Client: The target is aminoglycoside N(6')-acetyltransferase type 1, an enzyme that inactivates aminoglycoside antibiotics, with this sequence: MRPARDHELGQVASLRWHWVHDQPYGGANLPNHDDYVTAAAAWARTHGDSHVAFVARSSGSAIGMAWLALLERVPAPDRMQRLNGDLQSCYVLREFRGRGVGSRLVAAVLQEARRRGCEHVTVHASPLSVPMYERAGFEHNPELLWSVTDGP
The starting binder is a nanobody: QVQLQESGGGLVQAGGSLRVSCAASGRKLYLFASAWFRQAPGKEREFLAAMGIAGDKFYGDSVRGRFTISRDYAKNSVDLQLDGLRPEDTAVYYCAASRSVDEPYRPERYAYWGQGTQVTVSS

Structure prediction before any mutation:
């Protein structure tokens, strides 16, 4: 597992599109696949300094993706360059789940975050995915808080 | 559960072009890896092209550069553009689909098959 190259960003975007269309409410009123993939891949190419995509493959086919977002932090007196990571997506095609693909994607995200000098990596996990993140070394931290800024 | 129906076969002169299409019903084809194979009389089924669920494309060596696979989400179809046709391209062309994307060149990986469409290339 490694960061996706520019020519792979279309497949990463396609996996996001397929994930949304697999939802109970998806498919009928969502954007055209090719229009979305084109726009999202173009966005990703211009956001490489802040967002790193990852792709998992089986026999050359893209089957899973993840994203690492990077956030610069206010300098501290003992460290002028500070960076955090946020794991913003981890999706594996249904037929490839339960085979460790998600865990390998998370490991690749964490390795890249370490390479870039991230102090921490955060994730907003679903209840079902929490055990996978815990096995990867994520810990519950009661000092991390969040606030809702918009209504339903 | 998905049903596949090929169309667009026919007779064409050498050097010509043809577009074969595989329409799916019962399920959305974007849930599947899709492929095209062909079989001439007395020969084994030959891999031509495949498309993974995320849009990755694969081509057999004999057709690379001449054939182009594409997917039409609105028509729920996977198409194969056949350019630079030769008499040795004469065969029945089959569409196939699978929920697995492993080893897309192997026909045993595909659970669903169309009935085929005849392509005949005259010299």
């Amino acid at each position: 597992m490694r960061p996706a190259r520019d020519h792979e960003l279309g497949q990463v975007a396609s996996l996001r599109w397929h994930w949304v269309h697999d939802q109970p409410y998806g498919g009928a009123n969502l954007p055209n696949h090719d229009d979305y993939v084109t726009a999202a891949a173009a966005w990703a190419r211009t956001h490489g300094d802040s967002h790193v995509a990852f792709v998992a493959r089986s026999s050359g086919s893209a089957i899973g993706m993840a994203w690492l977002a990077l956030l610069e932090r206010v300098p501290a007196p003992d460290r002028m360059q500070r960076l955090n990571g946020d794991l913003q997506s981890c999706y594996v095609l249904r037929e490839f789940r339960g085979r460790g693909v998600g865990s390998r994607l998370v490991a690749a995200v964490l390795q890249e975050a370490r390479r870039r000098g991230c102090e921490h990596v955060t994730v907003h996990a679903s209840p079902l995915s929490v055990p996978m993140y815990e096995r990867a070394g994520f810990e519950h931290n009661p000092e991390l808080l969040w606030s809702v800024t918009d209504g339903p | 559960q998905v049903q596949l129906q090929e169309s667009g076969g026919g007779l064409v002169q050498a050097g010509g072009s043809l577009r074969v299409s595989c329409a799916a019903s019962g399920r959305k084809l974007y849930l599947f890896a899709s492929a095209w194979f062909r079989q001439a009389p007395g020969k084994e089924r030959e891999f031509l092209a495949a498309m993974g669920i995320a849009g990755d494309k694969f081509y057999g060596d004999s057709v690379r550069g001449r054939f182009t696979i594409s997917r039409d989400y609105a028509k729920n179809s996977v198409d194969l553009q056949l350019d630079g046709l030769r008499p040795e391209d004469t065969a029945v062309y089959y569409c196939a689909a699978s929920r697995s994307v492993d080893e897309p060149y192997r026909p045993e990986r595909y659970a669903y098959w169309g009935q085929g469409t005849q392509v005949t290339v005259s010299s």
How does it sit on the target?

Consultant: Residue numbers simply count along each chain. Every structure here is computed, and every effect I report rests on a structure prediction model's score for the interface, so nothing is measured. In the starting model, the binder's CDR2 sits at the center. Its D56 forms a salt bridge with target R57 and hydrogen-bonds to the backbone of target A62. Around it, I53 packs against target H18 and L93, A54 against Q11, L15 and A62, and F58 against G60 and S61. On one side, Y30 in CDR1 and Y73 in the framework meet target W17 and its neighbors. On the other, CDR3 brings R99 to target E95, V101 to S61 and F96, and D102 to S58.

Client: The first round combines L31F, F58I, R99F and D102L. L31 has no steady target contact, F58 packs on target G60 and S61, R99 pairs with E95 but sits near the like-charged R94, and D102 hydrogen-bonds to S58. What's the predicted binding outcome?

Consultant: A large reduction, so the starting design remains the template. The model finds no placement it trusts, so there are no new contacts to read. A likely factor is that R99F and D102L swap charged side chains for greasy ones that can't replace the salt bridge or the hydrogen bond, but the four mutations aren't separated.

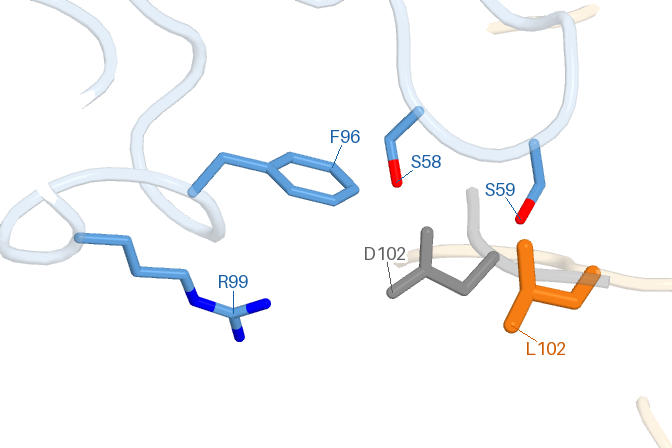
Binder mutation D102L near target S58, S59, F96 and R99, with the old side chain gray, the new one orange and the target's residues blue. The close-ups each come from a single predicted structure, whose polar contacts are dashed; only those that persist from model to model count as bonds in the text.

Client: Next, L31D with G52M. L31 still has no steady contact, and G52, in CDR2, only brushes target S61. Is this a worse binder than the template?

Consultant: No, it is predicted to bind far better, and both mutations carry forward. M52 now packs on target S61, while D31 just grazes H18. Y30 shifts from W17 and H18 to H33 and D34, D56 gains a hydrogen bond to Q11, and F58 keeps G60 but loses S61. Methionine probably helps by offering a side chain where glycine has none, though the pair is untested apart.

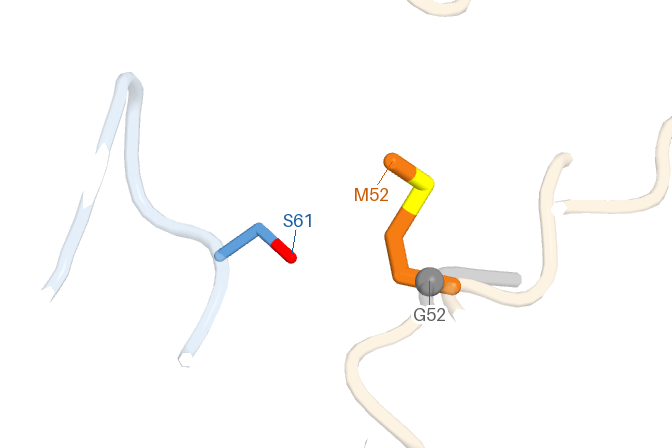
Binder mutation G52M beside target S61.

Client: On that template, A54N and F58S. A54 packs on target L15 and A62, and F58 on G60. Would this be a step backward?

Consultant: Yes, predicted binding worsens greatly, and the template stays. The model can't settle on a pose. Both replacements are polar where the old side chains made nonpolar contacts, which may be the trouble, but neither is tested alone.

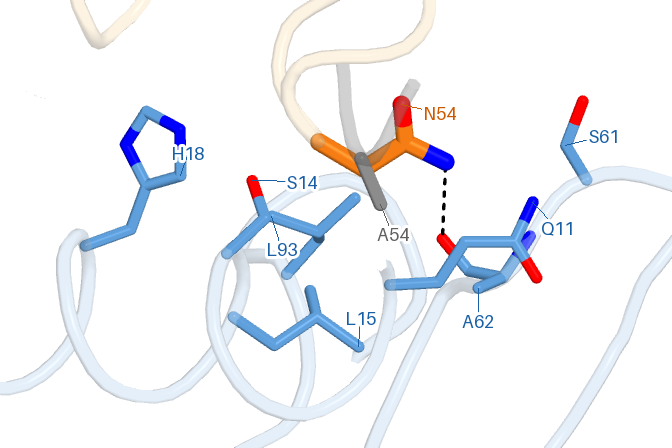
Binder mutation A54N among target Q11, S14, L15, H18, S61, A62 and L93.

Client: D56N and D102E, then. D56 has its salt bridge with target R57, hydrogen bonds to Q11 and the backbone of A62, and packing on S61. D102 uses its backbone to hydrogen-bond to S59. What's the predicted outcome?

Consultant: A reduction, and a large one; neither mutation is kept. No reliable interface emerges. Asparagine is close to aspartate in size but carries no charge, so losing the salt bridge with R57 is a plausible cause. D102E keeps its charge, but its share of the effect is unknown.

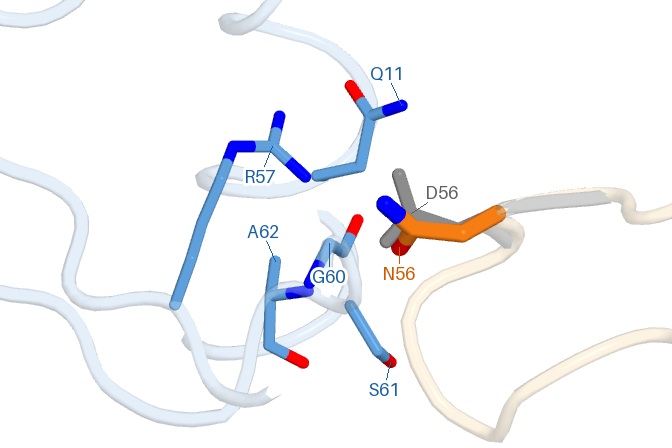
Binder mutation D56N, laid onto the earlier design's pose, near target Q11, R57, G60, S61 and A62.

Client: What about D56G with R99N? D56 has the contacts just described, and R99 packs on and pairs with target E95, close to R94. Is the result a worse binder than the template?

Consultant: Yes, it is predicted to bind far worse, so the template is unchanged. Again the model offers no dependable pose. Glycine has no side chain to reach R57, and asparagine has no charge to pair with E95, so two salt bridges are probably lost together. The round can't say which matters more.

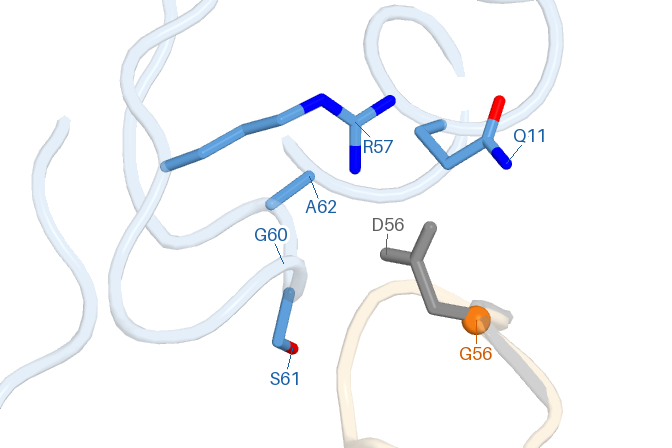
Binder mutation D56G, laid onto the earlier design's pose, near target Q11, R57, G60, S61 and A62.

Client: Now R99E and S100K. R99 is still in its salt bridge with target E95, and S100 packs on E95 too. Would swapping these be a step backward?

Consultant: No, a step forward by the prediction, and both mutations join the template. E99 packs on target E95 despite the matching charge. K100 packs on E95 and F96, though it lies near the like-charged target R99. Lysine's positive charge near E95 may offset the lost arginine, but the contacts don't fully explain the gain.

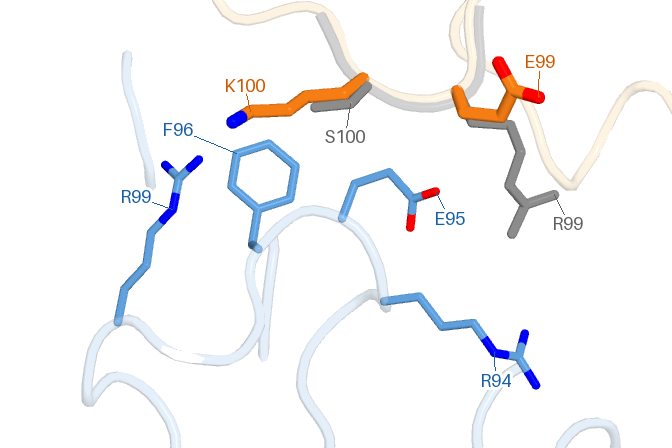
Binder mutations R99E and S100K near target R94, E95, F96 and R99.

Client: Y30R and D102I come next. Y30 packs on target H33 and D34 and hydrogen-bonds to D34, while D102 barely reaches S59. What's the predicted binding outcome?

Consultant: A large reduction, so the template holds. This time there is a pose to inspect. R30 packs on target W17 and hydrogen-bonds to H18 through its backbone, and I102 packs on F96. Meanwhile the binder's Y73 loses its packing on W17 and N32 and its backbone hydrogen bond to D34. That loss next door may outweigh the new contacts, though the two mutations aren't separated.

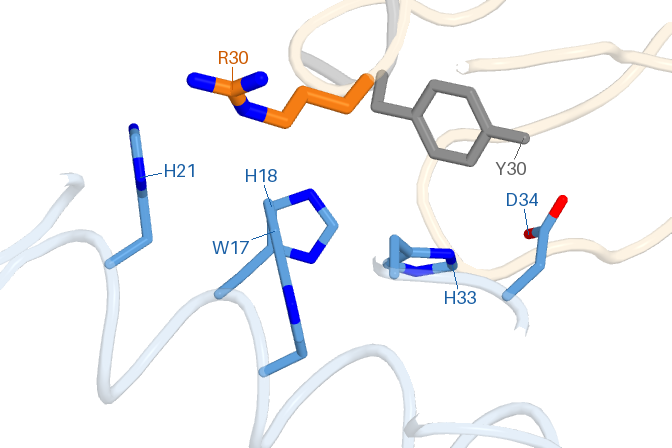
Binder mutation Y30R near target W17, H18, H21, H33 and D34.

Client: Four together: Y30I, K100S, D102A and A111D. Y30 and D102 have the contacts you just gave for the template, K100 packs on target E95 and F96, and A111 touches nothing steadily. Is this a worse binder than the template?

Consultant: No, the prediction is that it binds better, and all four carry forward. I30 packs on target W17 and H33, S100 hydrogen-bonds to E95, A102 just grazes E95, and D111 still makes no steady contact. V101 now packs on F96 and hydrogen-bonds to E95 through its backbone. There are costs: M52 loses S61, A54 loses A62, and the binder's D72 sits near the like-charged D34. Greasy isoleucine probably suits the aromatic W17, but no single mutation can claim the gain.

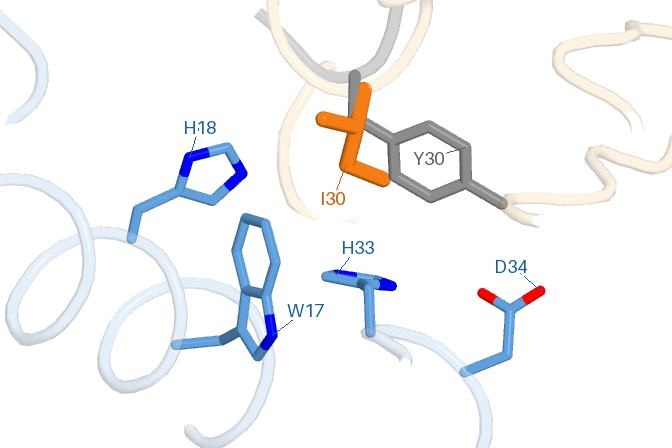
Binder mutation Y30I near target W17, H18, H33 and D34.

Client: D31E and V101P, then. D31 only grazes target H18, while V101 packs on S61 and F96 and has that backbone hydrogen bond to E95. Would this be a step backward?

Consultant: Yes, predicted binding worsens, and the template stays. Neither E31 nor P101 keeps a steady target contact, and S100 loses its hydrogen bond to E95. M52 regains S61 and A54 regains A62, but that isn't enough. The lost V101 contacts are the likelier cost, since D31 had little to lose.

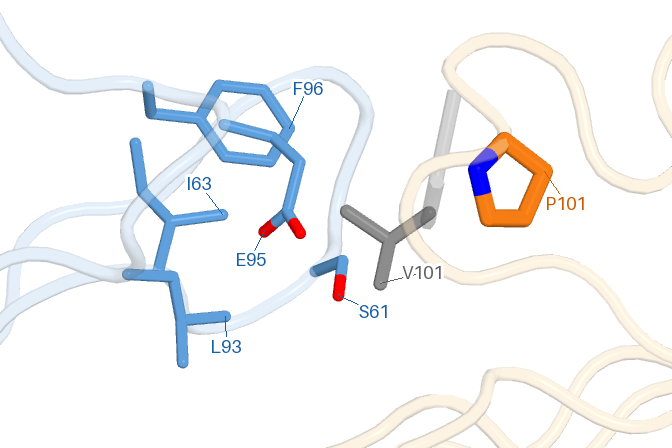
Binder mutation V101P near target S61, I63, L93, E95 and F96.

Client: A54I with A102N. A54 packs on target Q11 and L15, and A102 barely meets E95. What's the predicted outcome?

Consultant: A reduction, again large, and neither mutation is retained. The model gives no trustworthy pose. Isoleucine is greasy like alanine but much bulkier, so it may simply be too large for this spot. A102N could also contribute.

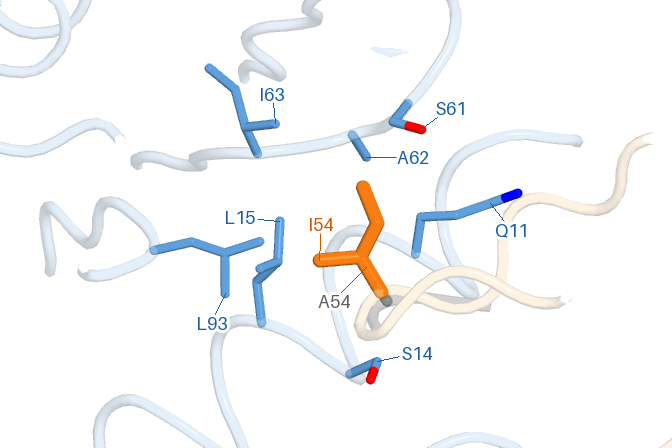
Binder mutation A54I, laid onto the earlier design's pose, near target Q11, S14, L15, S61, A62, I63 and L93.

Client: D31F, I53V, D56G and F58I. I53 packs on target H18 and L93, D56 has its full set of contacts with Q11, R57, S61 and A62, F58 packs on G60, and D31 grazes H18. Is this a worse binder than the template?

Consultant: Yes, far worse by the prediction, so nothing carries over. F31 packs on target W17, H18 and H21, V53 keeps both of I53's contacts, and M52 regains S61. But G56 only brushes Q11, I58 only brushes S59, and V101 loses F96. The missing charge at position 56 is the most visible loss, though four mutations moved together.

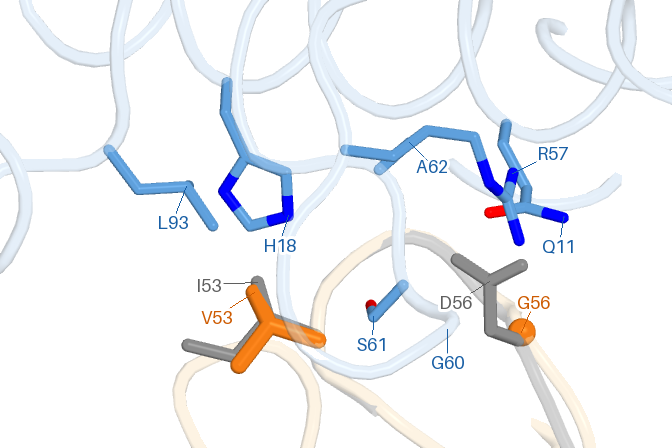
Binder mutations I53V and D56G near target Q11, H18, R57, G60, S61, A62 and L93.

Client: And I53L, D56L, E99S and A102L? I53 and D56 have those same contacts, while E99 and A102 each barely touch target E95. Would this be a step backward?

Consultant: Yes, binding is predicted to worsen greatly, and the template stands. No pose is firm enough to interpret. Leucine at 56 can't form a salt bridge with R57, which is a likely contributor. The other three can't be judged from this round.

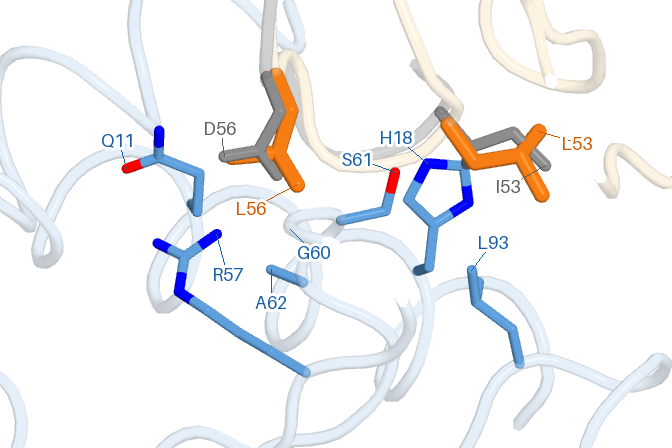
Binder mutations I53L and D56L, laid onto the earlier design's pose, near target Q11, H18, R57, G60, S61, A62 and L93.

Client: I53V, D56T, F58Y and R109W next. R109, in CDR3, forms a salt bridge with target E95; the other three have their template contacts. What's the predicted binding outcome?

Consultant: A large reduction, with the template unchanged. The predicted arrangement is too uncertain to read. Threonine and tryptophan are both uncharged, so the salt bridges to R57 and E95 would both go. That is a reasonable suspicion, not an isolated effect.

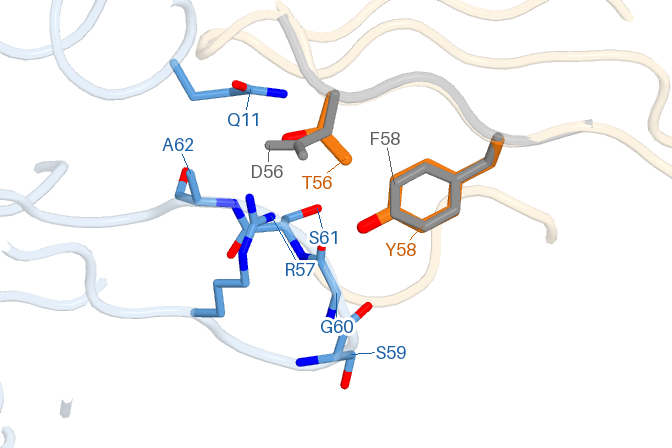
Binder mutations D56T and F58Y, laid onto the earlier design's pose, near target Q11, R57, S59, G60, S61 and A62.

Client: Just two now: I30Q and D56I. I30 packs on target W17 and H33, and D56 still holds R57, Q11, S61 and A62. Is this a worse binder than the template?

Consultant: Yes, it is predicted to bind far worse, and both mutations are dropped. The model commits to no interface. Isoleucine at 56 has no charge for R57, and this probably hurts. Polar glutamine at 30 may add to the damage.

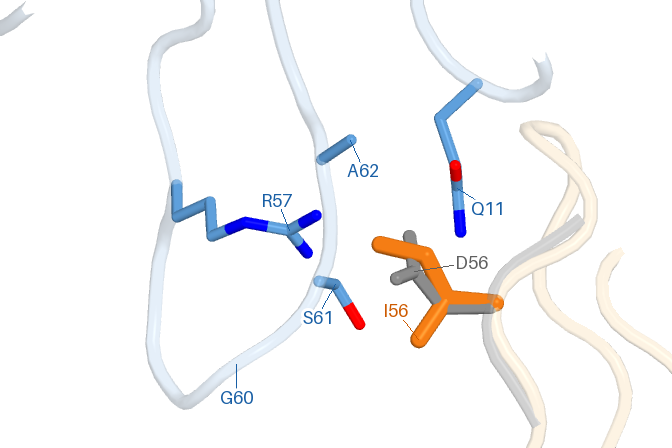
Binder mutation D56I, laid onto the earlier design's pose, near target Q11, R57, G60, S61 and A62.

Client: F58R and S100A. F58 packs on target G60, and S100 hydrogen-bonds to E95. Would this be a step backward?

Consultant: Yes, predicted binding worsens, though less severely than in the previous round, and the template stays. R58 gains hydrogen bonds to target S61 and to the backbone of S59, and A54 regains A62, yet A100 only grazes E95. Alanine's side chain can't hydrogen-bond, so that loss may count, as may the loss of the aromatic ring at 58.

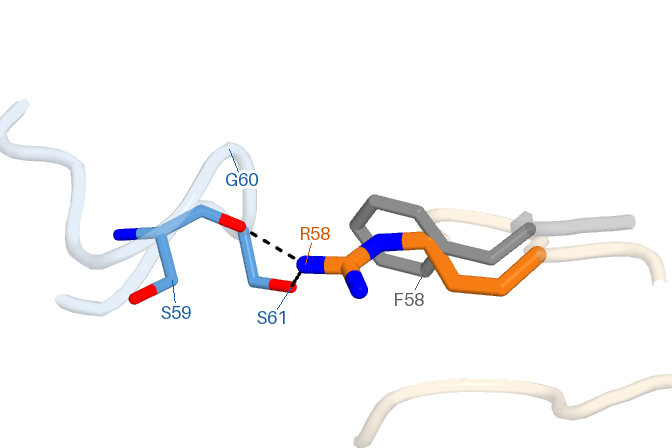
Binder mutation F58R near target S59, G60 and S61.

Client: A54H with S100H. A54 packs on target Q11 and L15, and S100 has its hydrogen bond to E95. What's the predicted outcome?

Consultant: A large reduction, so the template is kept. No settled pose comes out. Histidine is far bulkier than alanine, so crowding at 54 is a fair guess, with S100H as a possible second cause.

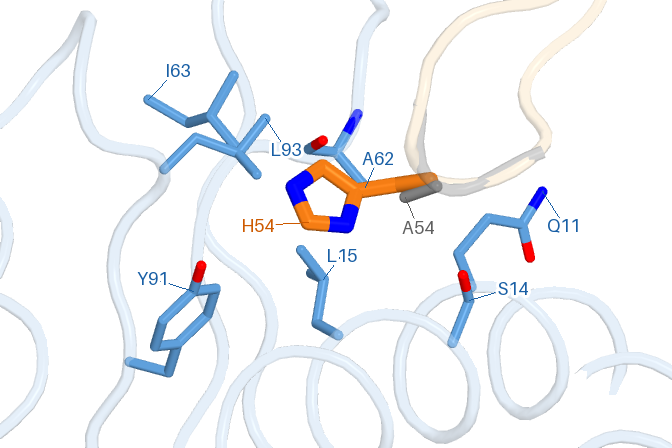
Binder mutation A54H, laid onto the earlier design's pose, near target Q11, S14, L15, A62, I63, Y91 and L93.

Client: Which design stands at the end, and how does it differ from the start?

Consultant: The best is the template set by the Y30I, K100S, D102A and A111D round, predicted to be far better than the start. It differs by Y30I, L31D, G52M, R99E, D102A and A111D; position 100 is serine again. Its sequence is: QVQLQESGGGLVQAGGSLRVSCAASGRKLIDFASAWFRQAPGKEREFLAAMMIAGDKFYGDSVRGRFTISRDYAKNSVDLQLDGLRPEDTAVYYCAASESVAEPYRPERYDYWGQGTQVTVSS

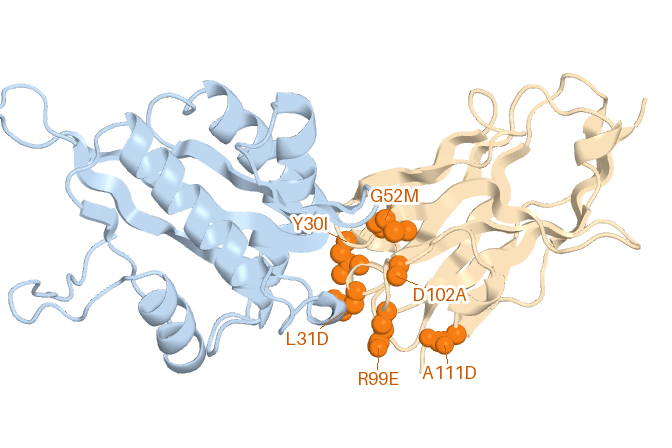
The whole final complex, with the target pale blue, the binder pale orange and the side chains that differ from the start shown as orange spheres.

Client: So what does this target want from a binder?

Consultant: The predictions favor an aspartate at binder position 56, facing target R57. Asparagine, glycine, threonine, leucine and isoleucine all appear in rounds that fall far behind, though always with other mutations. At 54 they favor small, nonpolar alanine beside Q11 and L15; asparagine, isoleucine and histidine all sit in losing rounds, so avoid bulk there. Keep the aromatic phenylalanine at 58, since no round that replaces it wins, even when arginine adds hydrogen bonds. I53 suits H18 and L93, but valine keeps the same contacts, so its own importance is unsettled.

Near target W17 and H33, isoleucine at 30 is in the best design, while arginine and glutamine are in losing ones. Leave Y73 undisturbed beside it. Around target E95, the predictions favor serine at 100, valine at 101 and the positive charge of R109. Glutamate at 99 belongs to the best design too, but its contacts don't explain why. Aspartate at 31 and methionine at 52 arrive together in a large gain, so treat them as a pair. Above all, be wary of trading the central charge for grease, and don't assume that more contacts mean better predicted binding.